# Tuning a minibinder against an Enterococcaceae protein

The target is a large polyvalent protein-associated domain-containing protein from Enterococcaceae.

Target sequence, possibly a single domain: MSVLDHDIKFRYQLLDRMRQDVGYCIRLIRNDKEENRKGDYTFLLNNHLWGGQEDHFKTMIDIWNSFSEEEKPEWYSLQQLNHDKAELEEISGMTLG

Starting binder: MSEEQKKKFEEQKKKAKEAIEKFKEKLKKEGASEKIIEELTDNFEAELNNIKYDPDYLFEAIKGLIRATYYYYKRLKKKQ

Computed backbone of the complex, before any changes:
């Protein structure tokens, strides 16, 4: 069953969860940098991002675009999604899909 | 997984389950029927089991699930 086949409730929940996964990764990486540690974040991202590093943001975008204008959640935006992606790419040194 | 990590997972699961029950009571106090509460939370058990690798994240993820579900519930109320 595709993510997009689920009802609005589930797509809200999944989008928020995927957004939180990104935010958690960002916080962990920033903590490492604040403690002057450098790392390879492949393992972290593979364990926390849905479908791995390449599919997570693509899926978030698909969910976002699946909402009609009145269905779109007020707690997020495509602008914030793109910002979160860029931030994670910058601090991790990785290219995400 | 170490025994310390397993203990941490169980502690975080307990806190998450308590938060879920408090959320259900909040919905009931706001007038949600038992049927609506069940429909809103029918996937919470699966989500509790979805975080197997990081006990420090489990409770935070469940709080987010509750938040997203509550925003959806508020949309349902506005349509009534």
């Amino acid at each position: 069953m595709s993510v997009l086949d689920h009802d609005i409730k589930f797509r809200y929940q999944l989008l928020d969860r995927m957004r939180q996964d990104v935010g958690y990764c960002i916080r962990l990486i920033r903590n490492d940098k604040e403690e002057n540690r450098k790392g390879d974040y492949t393992f972290l991202l593979n364990n926390h991002l849905w479908g791995g590093q390449e599919d997570h943001f693509k899926t978030m975008i698909d969910i976002w675009n699946s909402f009609s204008e009145e269905e779109k959640p007020e707690w997020y935006s495509l602008q914030q999604l793109n910002h979160d992606k860029a931030e994670l790419e910058e601090i991790s040194g990785m290219t995400l899909g | 997984m170490s025994e310390e990590q397993k203990k941490k997972f169980e502690e975080q699961k307990k806190k998450a389950k308590e938060a879920i029950e408090k959320f259900k009571e909040k919905l009931k106090k706001e007038g949600a029927s038992e049927k609506i509460i069940e429909e809103l939370t029918d996937n919470f058990e699966a989500e509790l089991n979805n975080i197997k690798y990081d006990p420090d994240y489990l409770f935070e993820a469940i709080k987010g699930l509750i938040r997203a579900t509550y925003y959806y519930y508020k949309r349902l109320k506005k349509k009534q």

Every structure here, and every gain, loss or tie in binding, is computed rather than measured.

## Candidate 1

With Glu60→Thr on the binder, predicted affinity decreases relative to the starting sequence, which remains the working design. Glu60, in helix 3, forms a salt bridge with target Arg27. Threonine is short and uncharged and only grazes target Gln20, so losing the link to Arg27 is the likely cost.

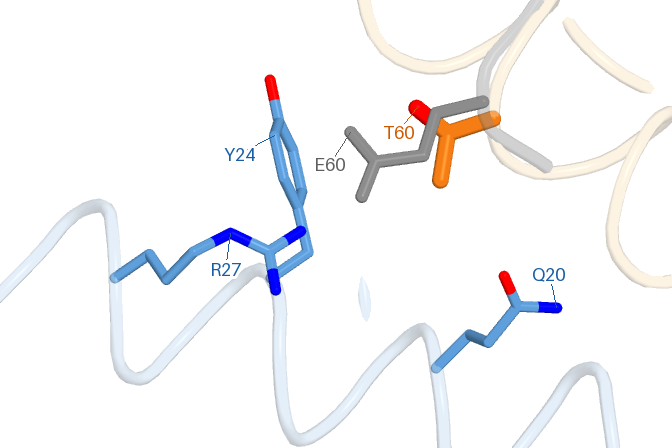
Glu60→Thr near target Gln20, Tyr24 and Arg27, with the old side chain gray, the new one orange and target residues blue. These views use one predicted model apiece and draw its polar contacts as dashes; some don't hold up in repeat predictions, and the text doesn't count them.

## Candidate 2

When Leu65→Ile is introduced, predicted affinity falls. Either side chain rests against target Gln13, so the contacts do not explain the drop. Isoleucine branches close to the backbone and may fit helix 3 less comfortably. Leucine stays.

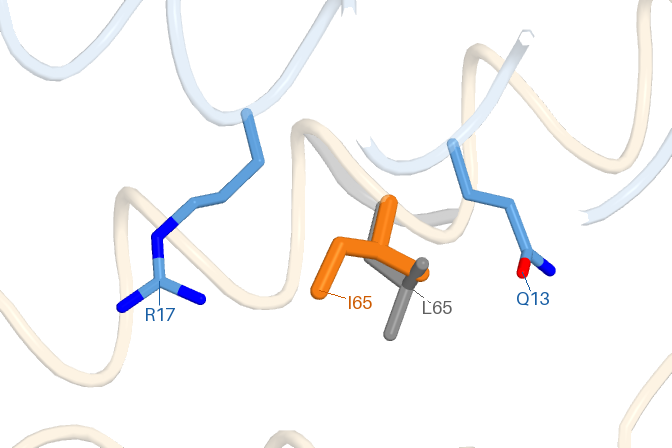
Leu65→Ile beside target Gln13 and Arg17.

## Candidate 3

The binder with Tyr57→His + Glu60→Arg + Tyr71→Ser is predicted to bind more strongly, and it becomes the working design. All three mutations lie in helix 3. Like the tyrosine, His57 hydrogen-bonds to target Asp21 and lies against target Gln20 and Tyr24, though it gives up the packing on Asp21 and the bond to its backbone. Arg60 replaces the salt bridge to target Arg27 with packing, despite their like charges.

Where Tyr71 leaned on target Trp75, the small Ser71 hydrogen-bonds to target Glu74 and Trp75 and touches target Tyr12. Binder Ala68 now reaches Trp75 too, and binder Leu65 gains a backbone hydrogen bond with target Asp16. The helix may be seating more closely, but no single mutation can be credited.

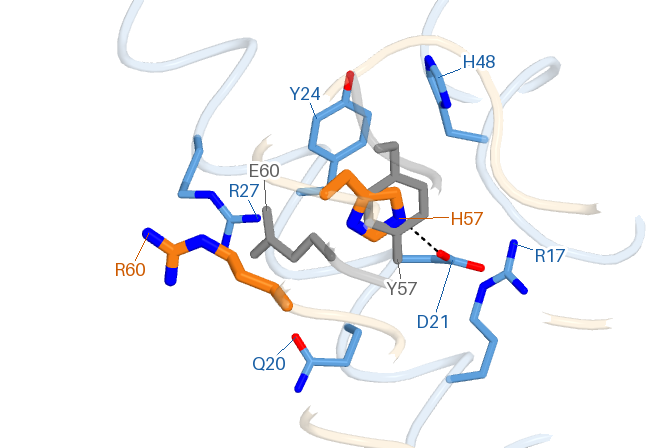
Tyr57→His and Glu60→Arg with target Arg17, Gln20, Asp21, Tyr24, Arg27 and His48.

## Candidate 4

Carrying Glu39→Lys, the binder is about unchanged in predicted binding. This helix 2 residue hydrogen-bonds to target Lys9 through its backbone before and after, which probably explains why reversing its charge matters so little. The working design keeps Glu39.

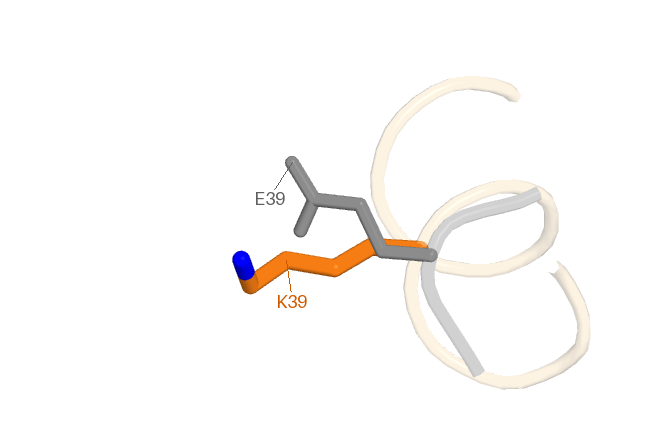
Glu39→Lys, with no target residue near enough to be drawn.

## Candidate 5

Set against the working design, Phe44→Asp + Asn50→Asp + Arg75→Ala is far inferior in predicted binding and is dropped. In helix 2, Phe44 and Asn50 only skim target Gln13 and Arg17, respectively. Arg75, in helix 3, hydrogen-bonds to target Tyr12 and the backbone of target Glu70, and packs against target Glu71. The variant cannot be placed reliably on the target, so its contacts are unknown. Alanine lacks arginine's reach, and a charge at position 44 might disturb the fold, but these effects cannot be separated.

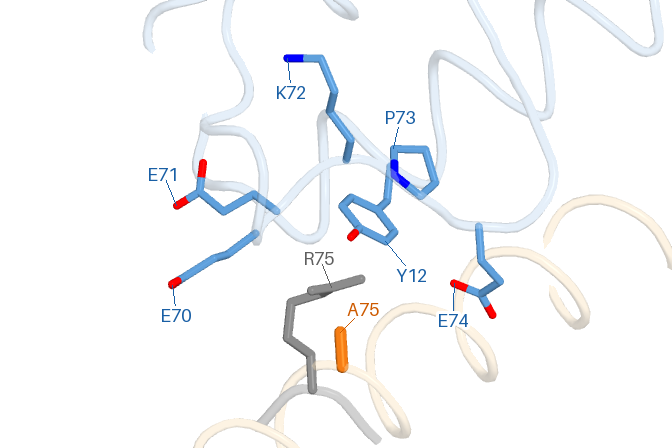
Arg75→Ala near target Tyr12 and the stretch from Glu70 to Glu74.

## Candidate 6

For Asp42→Trp, computed affinity decreases sharply. Asp42 ties helix 2 to target Lys9 through a salt bridge. With tryptophan, the binder adopts a different pose, the new ring lying against target Tyr24 and Arg27. Trading the charge pair for a bulky aromatic appears to unsettle the original arrangement, and aspartate is retained.

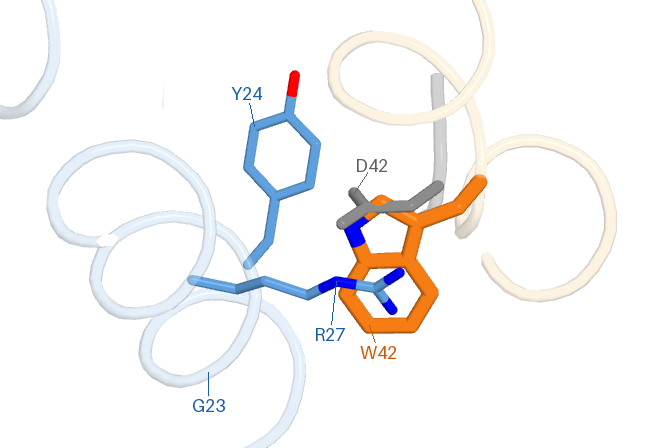
Asp42→Trp with target Gly23, Tyr24 and Arg27, the old binder overlaid on the new pose.

## Candidate 7

Once Phe44→Leu is introduced, predicted affinity falls steeply, so the working design stands. Both side chains make only glancing contact with target Gln13, leaving the loss unexplained at the interface. The ring may instead support the binder's own helix packing.

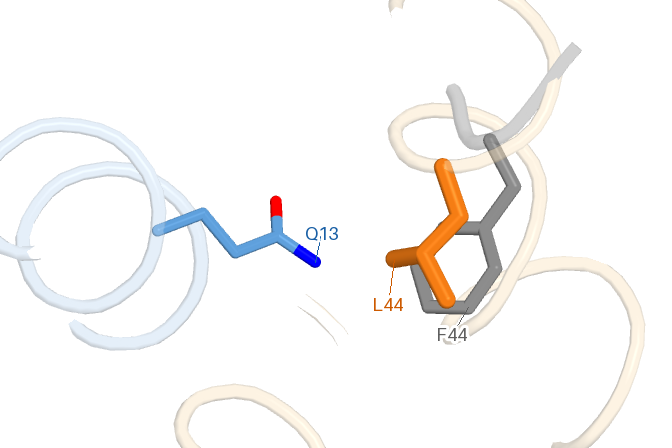
Phe44→Leu beside target Gln13.

## Candidate 8

The Arg75→Leu binder is expected to bind more strongly than the working design, and takes its place. Arginine's hydrogen bonds to target Tyr12 and Glu70 disappear. Leucine keeps the packing on target Glu71 and adds target Ile8, while binder Lys74 gains a salt bridge with target Glu74. A compact hydrophobic side chain plausibly suits the spot beside Ile8, and exposed hydrogen bonds can be cheap to lose because water competes for them.

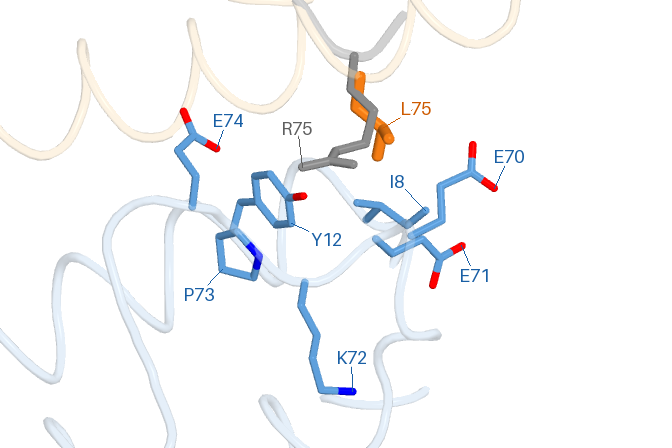
Arg75→Leu with target Ile8, Tyr12 and Glu70 through Glu74.

## Candidate 9

With Arg60→Asn + Gly64→Val + Leu75→Tyr, the binder is severely impaired in predicted binding. Asn60 loses target Arg27 and finds no stable partner. Val64 presses on target Asp16 and Gln20, which glycine only brushed, and Tyr75 adds target Glu70 to leucine's contacts. Meanwhile, binder His57 no longer packs against target Gln20 or Tyr24, and binder Leu65 loses its backbone bond with Asp16. Added bulk may wedge helix 3 away, although the blame cannot be apportioned. None of these mutations is kept.

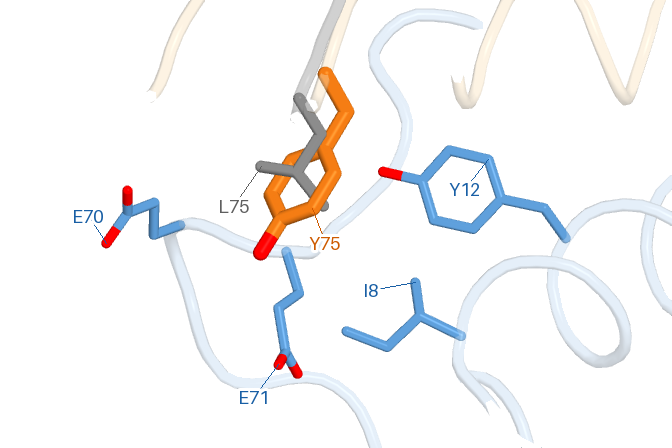
Leu75→Tyr among target Ile8, Tyr12, Glu70 and Glu71.

## Candidate 10

The Glu47→Gln variant proves superior in predicted binding and becomes the working design. In helix 2, the salt bridge to target Arg17 turns into a neutral hydrogen bond. Binder Asn50 now also hydrogen-bonds to Arg17, binder Ile51 packs against it, and the backbone of binder Leu40 bonds to target Gln13. Packing of binder His57 on target Gln20 and binder Ala68 on target Tyr12 is lost. The broader network around Arg17 seems to outweigh these losses and the charge pair.

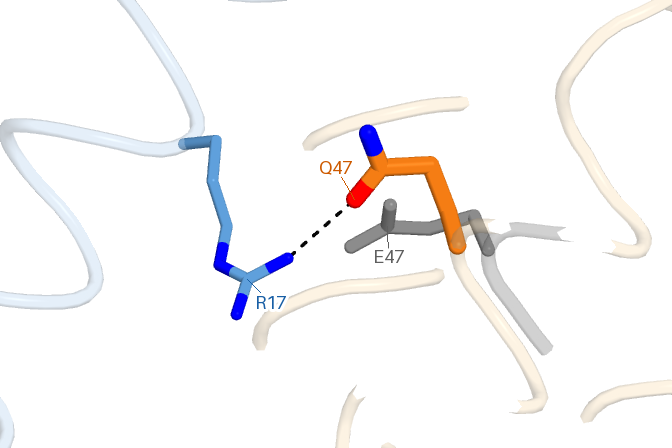
Glu47→Gln beside target Arg17.

## Candidate 11

With Asp42→Glu + Gln47→Lys + Asn50→Tyr on the binder, modelled affinity decreases, and the working design is unchanged. Glu42 preserves the salt bridge to target Lys9, but neither Lys47 nor Tyr50 keeps its predecessor's hydrogen bond to target Arg17, which may repel the lysine. Binder Tyr53, in a loop, picks up bonds to Arg17 and target Asp21, while binder His57 lets go of Asp21. The rearrangement apparently fails to make up for the dismantled network.

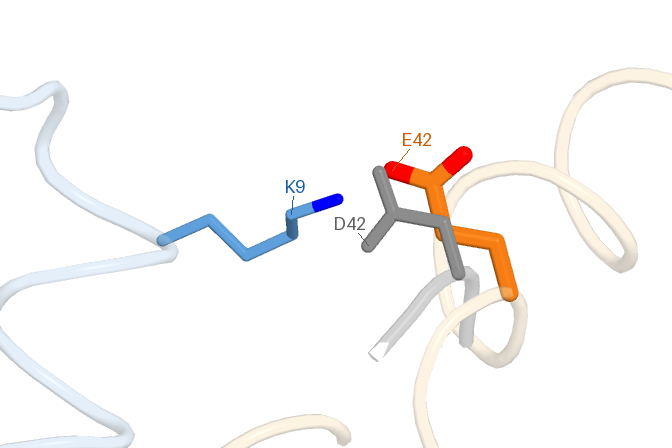
Asp42→Glu beside target Lys9.

## Candidate 12

When Phe44→Leu is introduced into the current working design, predicted affinity falls. Position 44 still scarcely meets target Gln13. Binder Tyr53 takes over from binder His57 at target Asp21, and binder Asn50 loses its bond to target Arg17. These distant shifts fit an indirect, structural role for phenylalanine, which stays.

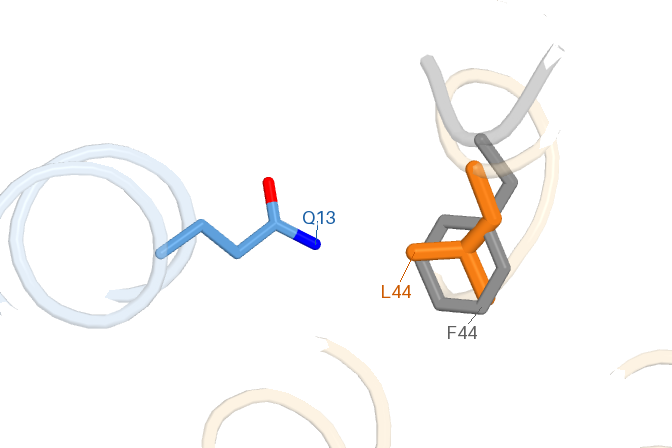
Phe44→Leu in the updated binder, next to target Gln13.

## Candidate 13

The binder with His57→Tyr + Arg60→Tyr + Leu65→Tyr is predicted to bind far more weakly and is set aside. Each ring adds contacts: Tyr57 with the backbone of target Asp21, Tyr60 with target Tyr24 alongside Arg27, and Tyr65 with target Arg17. However, binder Gln47 and Asn50 lose their hydrogen bonds to Arg17, and binder Leu40 its bond to target Gln13. The larger side chains on helix 3 may gain their contacts at the expense of helix 2.

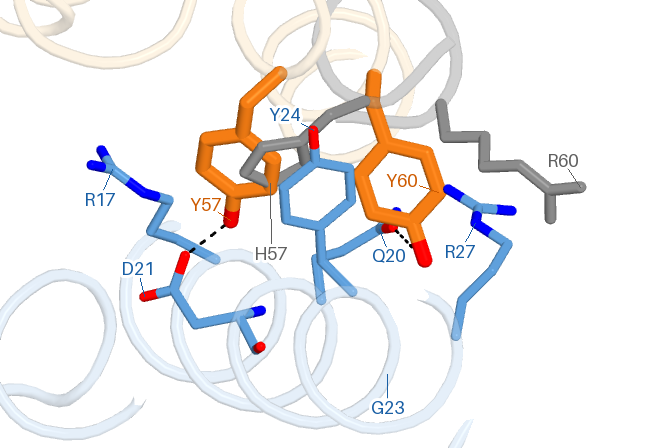
His57→Tyr and Arg60→Tyr with target Arg17, Gln20, Asp21, Tyr24 and Arg27.

## Candidate 14

Carrying Ala68→Pro, the binder is greatly impaired in computed binding. Alanine sits against target Asp16 and Trp75, and proline additionally touches target Tyr12 and Gln13. Yet the hydrogen bonds from binder Leu40, Gln47 and Asn50 disappear. Proline cannot donate the backbone hydrogen bond a helix needs, so it probably distorts helix 3. Alanine remains.

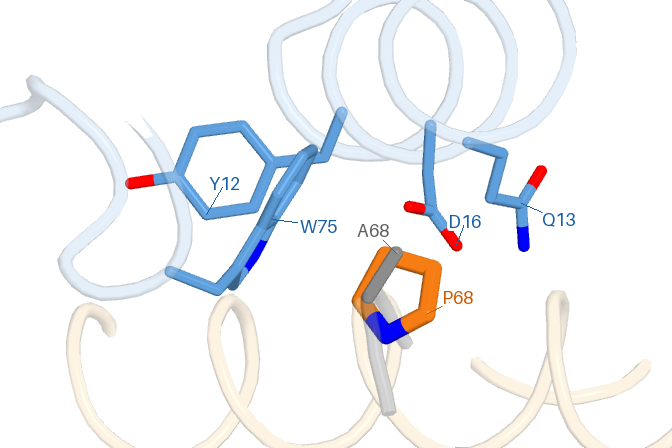
Ala68→Pro among target Tyr12, Gln13, Asp16 and Trp75.

## Candidate 15

Compared with the working design, Arg60→Leu is inferior in predicted binding and is not adopted. Leucine removes the like-charge pairing with target Arg27 but also the packing, and merely brushes target Gln20. Binder Gln47 switches from target Arg17 to Gln13, and the bonds from binder Leu40 and Asn50 are lost. Together with threonine's result, this suggests that reaching Arg27 matters more than avoiding its charge.

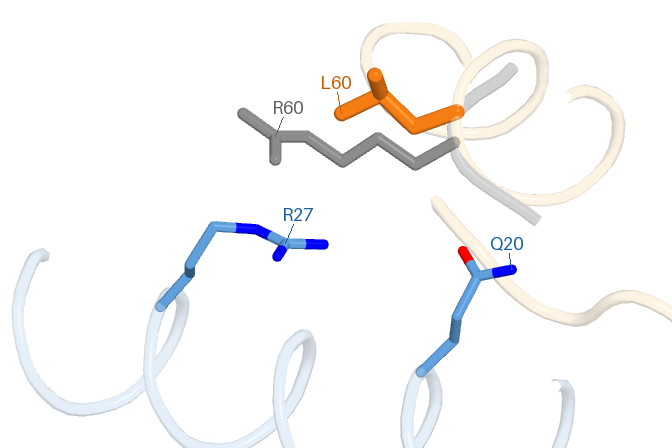
Arg60→Leu near target Gln20 and Arg27.

## Candidate 16

For Arg60→Lys + Gly64→Asn + Leu65→Glu, predicted affinity decreases greatly, and the working design is retained. No dependable pose emerges to show what replaces the contacts of Arg60 with target Arg27 or Leu65 with target Gln13 and Asp16. Asn64 may crowd the surface and Glu65 may be repelled by Asp16, but neither idea is tested alone.

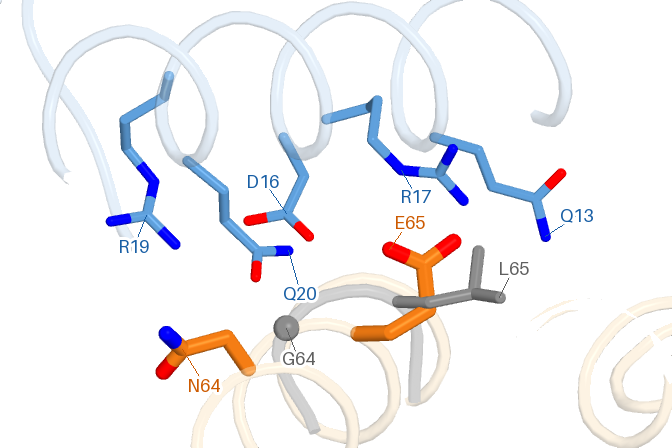
Leu65→Glu and Gly64→Asn near target Gln13, Asp16, Arg17, Arg19 and Gln20.

## What this target wants from a binder

The best design carries Glu47→Gln + Tyr57→His + Glu60→Arg + Tyr71→Ser + Arg75→Leu. It is predicted to bind far more strongly than the start, with a confidently modelled interface.

Final binder: MSEEQKKKFEEQKKKAKEAIEKFKEKLKKEGASEKIIEELTDNFEAQLNNIKYDPDHLFRAIKGLIRATYSYYKLLKKKQ

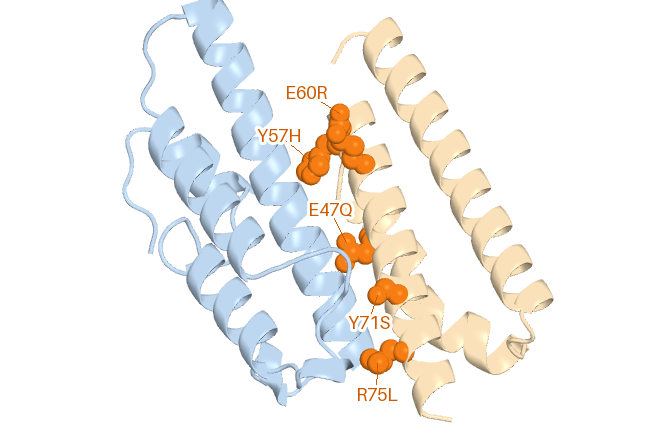
The final complex, with the target pale blue, the binder pale orange and the mutated side chains as orange spheres.

On binder helix 2, the predictions favor an acid at position 42 facing target Lys9, and neutral amides at 47 and 50 facing target Arg17. Binder Asn43, like Thr69 on helix 3, hydrogen-bonds to target Gln13, though neither is varied. Phenylalanine is preferred to leucine at 44, while 39 tolerates a charge reversal.

On helix 3, they favor a side chain at 60 long enough to reach target Arg27, leucine at 65 against target Gln13, and leucine at 75 near target Ile8 and Glu71. His57 at target Asp21 and Ser71 at target Glu74 and Trp75 are supported only as a package with Arg60. Small residues at 64 and 68 appear to suit the close approach to target Asp16. Binder Arg67 forms a salt bridge with that aspartate, and binder Tyr72 covers target Ile8, Lys9 and Tyr12, both untested by mutation.

The predictions discourage proline within helix 3, tryptophan at 42, and combinations that add bulk or charge along the middle of the binding face, especially when new contacts come at the cost of the hydrogen bonds around target Gln13 and Arg17.